Changing a nanobody against a phage tail assembly protein

The target is a phage tail assembly protein from Acetobacter orientalis: MNSEATVADDLPPTLTIELDPPIEVKGGATYSELNLSEPLSGQVLNAEKHLKGNFGAAELRLYALTLVSQNSGVPMNVLRDYCPIGTLNRAANYLQRFIEAGQGTGAS

The binder starts as this nanobody: QVQLQESGGGLVQPGGSLRLSCAASGTGSLSYFLGWYRQAPGKERELVASIIGSGRTNYAESVEGRFTISRDNVKNTLYLQMNSLKPEDTAMYYCRDLRSGSWGQGTQVTVSS

This is the structural model for those sequences.
Amino acid sequence: MNSEATVADDLPPTLTIELDPPIEVKGGATYSELNLSEPLSGQVLNAEKHLKGNFGAAELRLYALTLVSQNSGVPMNVLRDYCPIGTLNRAANYLQRFIEAGQGTGAS
Amino acid sequence: QVQLQESGGGLVQPGGSLRLSCAASGTGSLSYFLGWYRQAPGKERELVASIIGSGRTNYAESVEGRFTISRDNVKNTLYLQMNSLKPEDTAMYYCRDLRSGSWGQGTQVTVSS
């Protein structure tokens, strides 16, 4: 992915997060990185489905998992079972910056 | 961390109305994930209403139909319109940035005849 079109010191259009050690899943699939870019609106809407009711840390984690899974192409169960929480949080925070920068228009 | 400041609390009779405001200071932008909480004496803080940047809202059952959460991104302010107030709504009300976990200072709402 070409990241050189990014405006300096703000929000790069893509981010690659190394998985060290790589995630090795039964059946031979190996994931060595998360490749992230600006989320599609449908990815955001799907993740927001977890934010119903009295939501707290668990629902925000499901939101993060769903958002990162859809954006990176890494299956939900792989992220859930193998991705370190700090790595997941870093990925989710990067994606959230697009959501907040490109939109943030809340209904009144 | 963003500083949050609530206002608009006060003493009101049953059936009355109040509008609470929460202003963000510092970097100036409201979080994508916001909520109003309340804490009555001797009780835990409880969620009253939440709103996210896409406009999705949620309400505690005890306030649904009476309270309305809203946000104004131009004024960088979160609101809670409280109608048909009851004595059991008496509490300290807090706004919260649900992403960072930051709380405001709180504003007292007292509903009594």

Numbering runs sequentially along each chain. The target site is largely helical, mixing nonpolar and aromatic residues (L60, Y63, I99) with polar ones (E48, N93, Q96, E100, Q103), while a loop supplies L51 through F55. All structures and binding outcomes here come from computation, not measurement. The starting nanobody, our first working design, cannot be placed reliably on the target.

1. S29V, Y32N and L98F together are predicted to bind better. A defined pose emerges, with N32 in CDR1 hydrogen bonding to target E100 and F98 in CDR3 resting against target F55. V29 makes no lasting contact. The credit cannot be divided, and all three changes enter the working design.

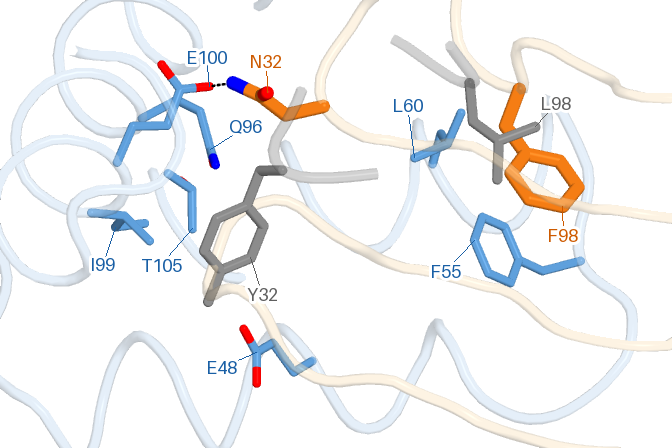
Y32N and L98F, with old side chains gray, new ones orange, and target residues, including F55 and E100, blue. Dashes in these pictures mark polar contacts in a single prediction; the discussion ignores those that don't recur across predictions.

2. R99T is expected to hurt. The CDR3 arginine hydrogen bonds to target N93, whereas the variant has no dependable pose. Threonine may be too short to span the gap, and R99 stays.

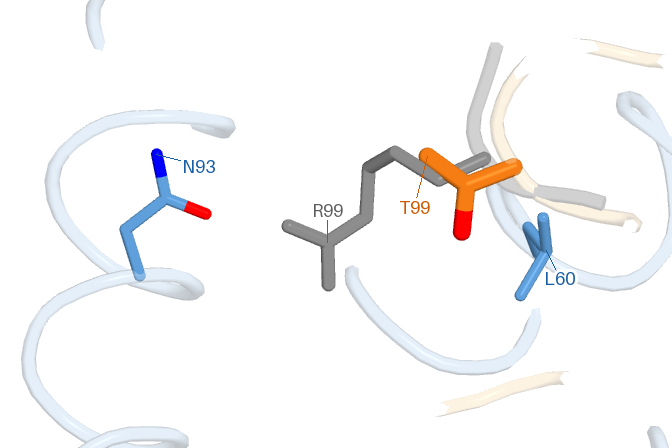
R99T beside target L60 and N93.

3. Combining F33Y, G55P and F98Y gives a far poorer predicted binder, which is dropped. Binder F33 had nestled among target L51, L60, Y63 and Q96, F98 had met target F55, and G55 had no steady partner. Placement is now uncertain; either added hydroxyl or the rigid proline could be responsible.

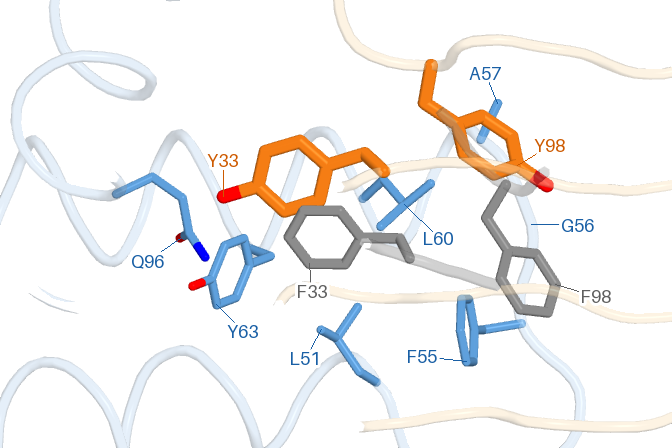
F33Y and F98Y among target L51, F55, L60 and Y63.

4. I52G is predicted to be severely damaging. This CDR2 isoleucine lies against target E48, L51 and F55, and with glycine no clear pose remains. Its nonpolar bulk, which is retained, probably anchors the target loop.

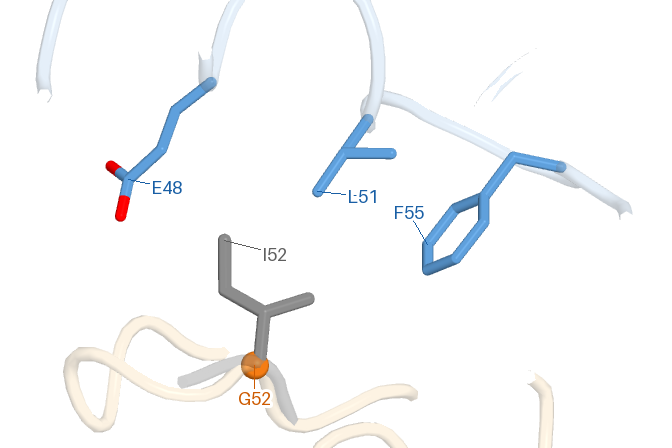
I52G overlaid on the earlier pose, with target E48, L51 and F55.

5. With N32H, F33V and G53Y, the nanobody is expected to be a much weaker binder. N32 had bonded to target E100, F33 had occupied the patch around target Y63, and binder G53 had grazed target Q96 and I99. The variant lacks a reliable pose to suggest a cause and is discarded.

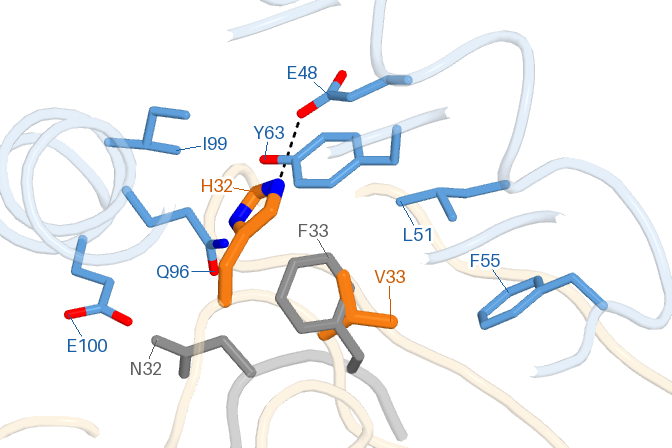
N32H and F33V near target L51, Y63, Q96 and E100.

6. R99W is predicted to be advantageous. Tryptophan preserves the hydrogen bond to target N93 and adds packing against target L60, Y63, A92 and Q96, suggesting that a broad ring with a donor suits this surface. The nanobody shifts, gaining bonds from N32 to target Q96 and from its G53 backbone to target E48, although R56 loses its salt bridge to that glutamate. W99 is kept.

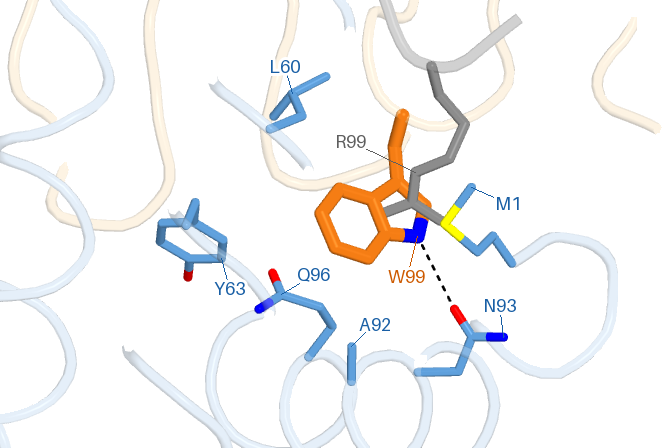
R99W with target L60, Y63, A92, N93 and Q96.

7. The R56N variant is predicted to bind far worse. In CDR2, R56 hydrogen bonds to the target backbone at E48 and L51. Asparagine presumably cannot reach as far, and no convincing pose survives, so arginine remains.

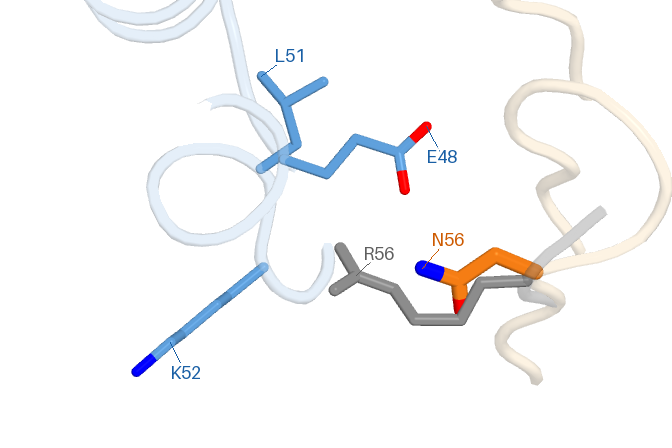
R56N overlaid on the earlier pose, with target E48, L51 and K52.

8. V29Q, F33I and F98Y make a far better predicted binder. Position 33 trades target Q96 for F55 while holding L51, L60 and Y63, a good chemical match for isoleucine. Y98 reaches target L60 as well as F55, and the previously idle position 29 brushes target E100 and G104. As the pose adjusts, N32 gains a bond to target E48 and the L30 backbone one to target Q103, while some other contacts lapse. No change is isolated, and all three carry forward.

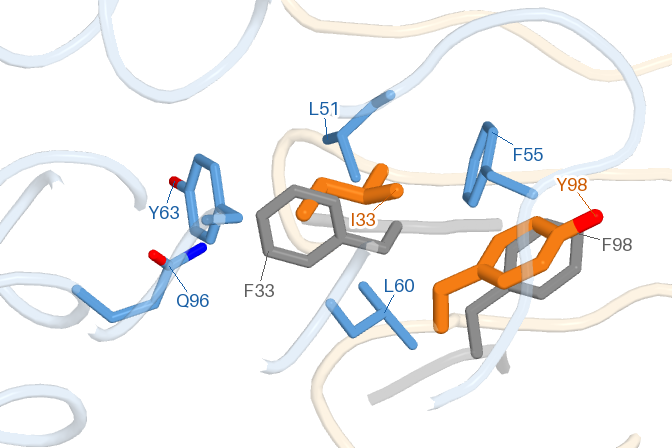
F33I and F98Y with target L51, F55, L60 and Y63.

9. Q29N is predicted to be tolerated, with essentially no difference. Light contact becomes packing and a hydrogen bond to the backbone of target E100, but binder L30 loses its bond to target Q103. These effects may cancel, and Q29 stays.

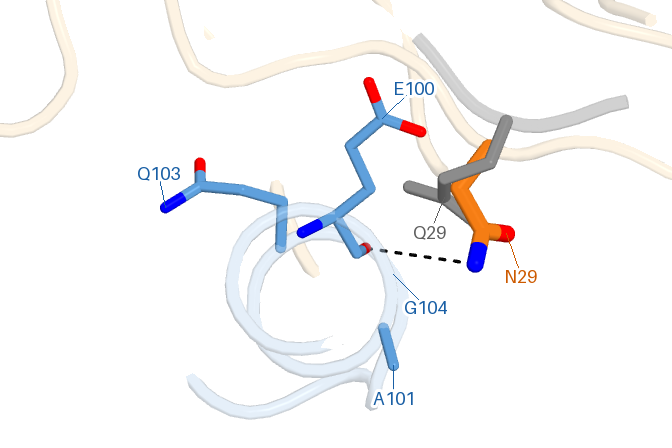
Q29N near target E100, Q103 and G104.

10. Q29L leaves predicted binding about the same. Leucine leans on target E100, which glutamine only skims. This CDR1 position seems fairly indifferent to polarity, and the working design is unchanged.

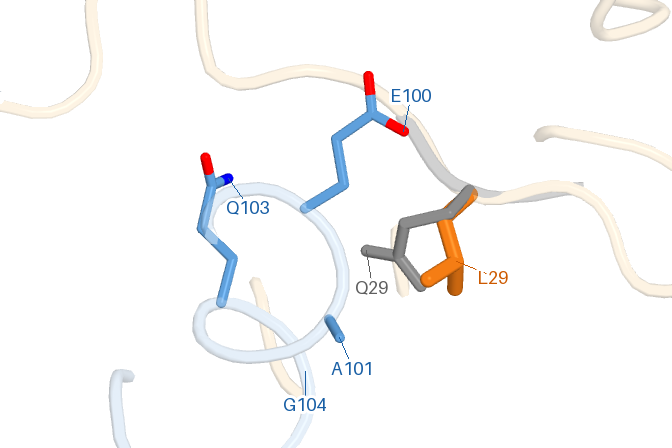
Q29L near target E100, Q103 and G104.

11. I52F is expected to hurt greatly. The ring still meets target L51 and F55 but no longer E48, and binder I33 loses target L60. Despite new bonds elsewhere, the larger side chain appears to disturb a close fit, so I52 is retained.

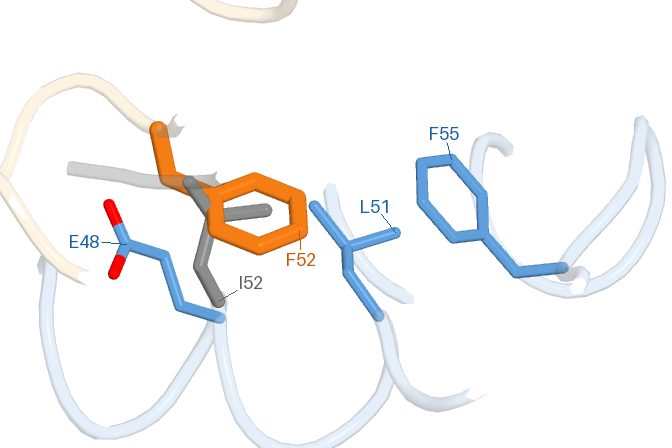
I52F against target E48, L51 and F55.

12. G53K yields a much poorer predicted binder and is set aside. Lysine lies along target Q103, but the backbones of binder positions 53 and 54 both lose their bonds to target E48. Glycine probably lets this part of CDR2 approach the glutamate closely.

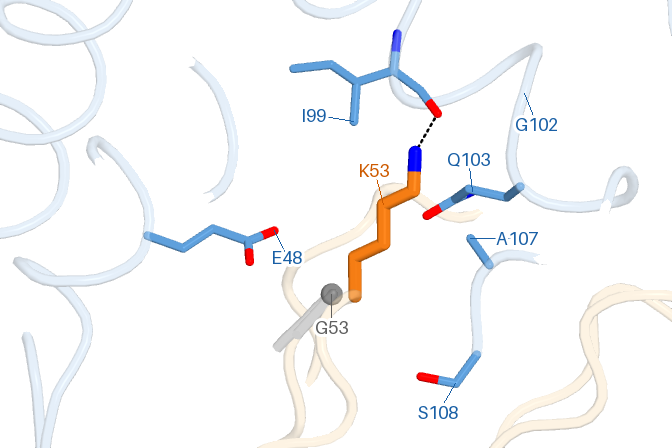
G53K with target E48, I99 and Q103.

13. Together, L30Y, G53P and Y98F are predicted to be highly damaging. Position 30 loses its bond to target Q103, position 98 lets go of target F55, and in the shifted pose N32 releases target E48 and Y63. Proline has no backbone NH, which may explain why position 53 no longer bonds to target E48. None is adopted.

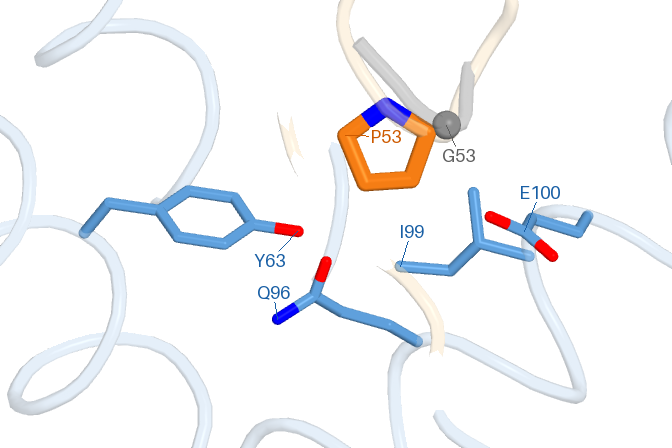
G53P with target Y63, Q96 and I99, the old binder overlaid on the new pose.

14. A variant carrying S31G, I52K and R56I is predicted to bind worse and is not kept. G31 gives up a backbone bond to target Q103. K52 bonds to the target L51 backbone but leaves target F55, while I56 cannot reproduce arginine's hydrogen bonds. The pose also moves, so the cause may be shared.

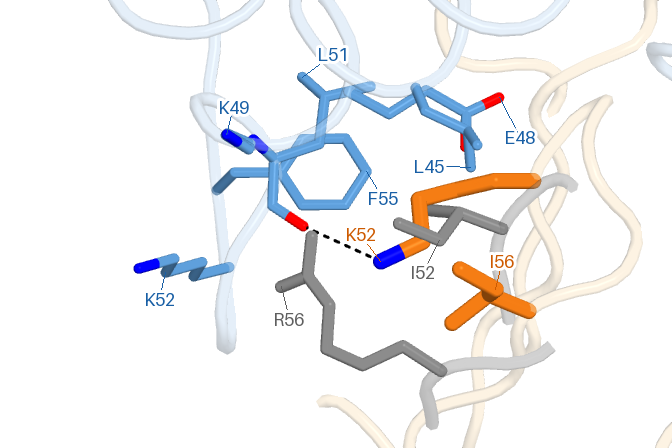
I52K and R56I beside target L45, E48, L51 and F55.

15. G53D, R56L and Y98G are expected to produce a far weaker binder. Position 53 bonds to target Q103 instead of E48, L56 forfeits the bonds to the target backbone, and G98 scarcely reaches target F55 and L60, where tyrosine packed. Any of these losses could matter, and the working design stands.

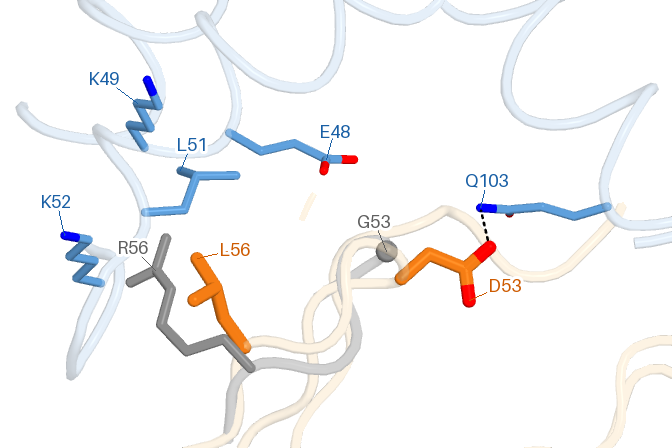
R56L and G53D near target E48, L51 and Q103.

16. S50D is a poorer predicted binder. The CDR2 serine sits against target F55, whereas aspartate only grazes target G53 and F55, and binder G53 loses its bond to target E48. A charge is probably unwelcome beside the ring, so serine stays.

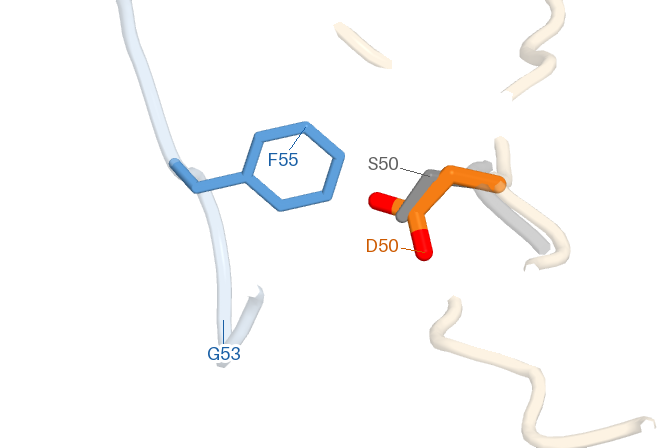
S50D beside target G53 and F55.

17. T27E, N32K and S54R are predicted to bind much worse as a set, and are dropped. T27 had no stable contact, but N32 had bonded to target E48, Y63 and Q96, and the S54 backbone to target E48. Long charged side chains may disrupt this network, though there is no trustworthy pose to confirm it.

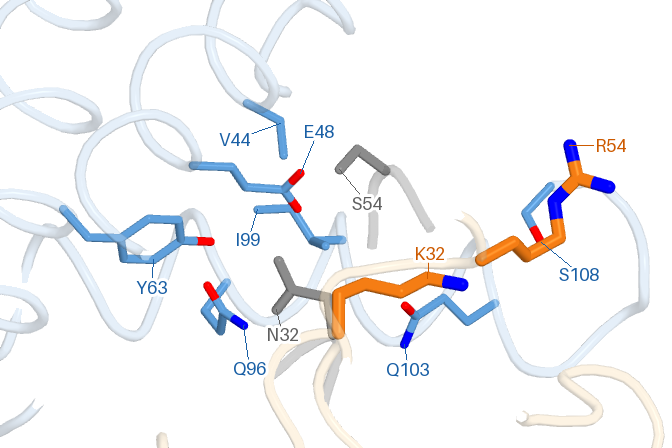
N32K and S54R overlaid on the earlier pose, with target E48, Y63 and Q96.

18. The combination of N32I, S50T and R56K is expected to hurt badly. I32 packs against target Q96, I99 and E100 but lacks asparagine's hydrogen bonds. K56 keeps the charge without the bonds to the target backbone, while T50 still meets target F55. The missing polar contacts are the likelier cause, and the variant is rejected.

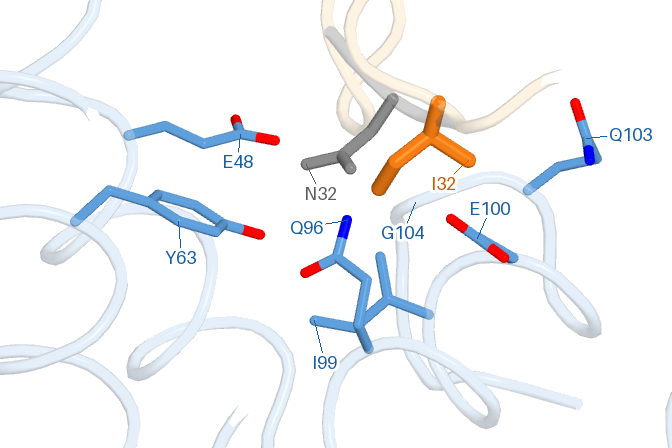
N32I among target E48, Y63, Q96, I99 and E100.

19. I33L, I52V and Y98I are predicted to be damaging. V52 and I98 keep their predecessors' partners, but L33 loses target F55 and L60, and the L30 bond to target Q103 disappears. Shape seems to matter even among similar nonpolar residues, and these changes are left out.

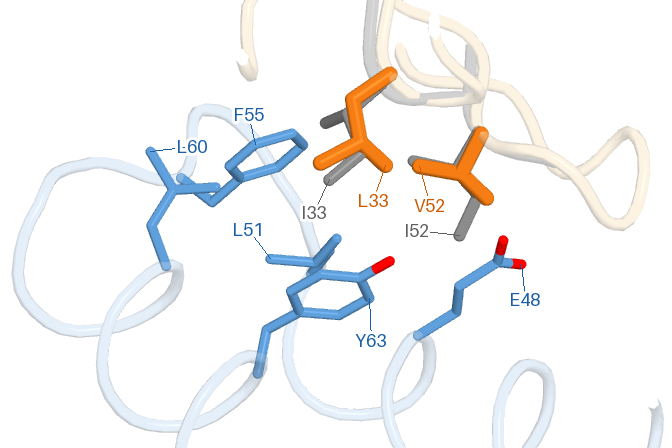
I33L and I52V with target E48, L51, F55, L60 and Y63.

The best design is variant 8, a far better predicted binder than the start, with a confidently modelled interface. It carries S29Q, Y32N, F33I, L98Y and R99W: QVQLQESGGGLVQPGGSLRLSCAASGTGQLSNILGWYRQAPGKERELVASIIGSGRTNYAESVEGRFTISRDNVKNTLYLQMNSLKPEDTAMYYCRDYWSGSWGQGTQVTVSS

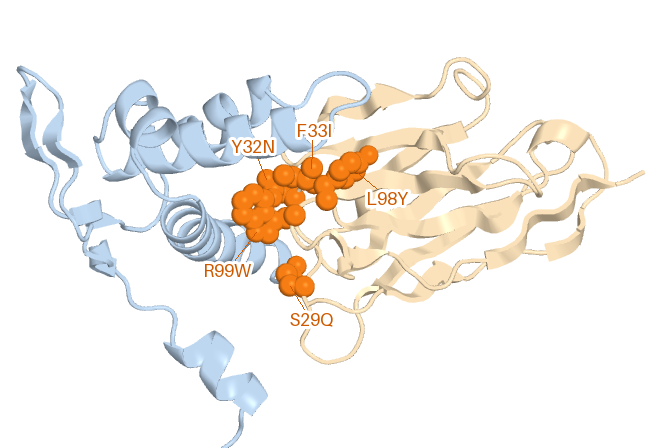
The final complex, with the target pale blue, the binder pale orange, and side chains that differ from the start as orange spheres.

The predictions favor a closely fitted nonpolar cover over target L51, F55, L60 and Y63, supplied by binder I33, I52 and Y98. Beside it, W99 combines broad packing with a hydrogen bond to target N93. Single changes support I52 and W99, while N32, I33 and Y98 are supported only in combinations.

Around this core, the predictions favor well-placed hydrogen bonds: a compact amide at binder position 32 for target E48, Y63 and Q96, glycine at 53 to offer backbone to target E48, and arginine at 56 to reach the target backbone. Binder position 29 accepts glutamine, asparagine or leucine. The changes to avoid are removing the side chain or adding a ring at 52, replacing glycine at 53, shortening 56 or 99, and placing a negative charge at 50.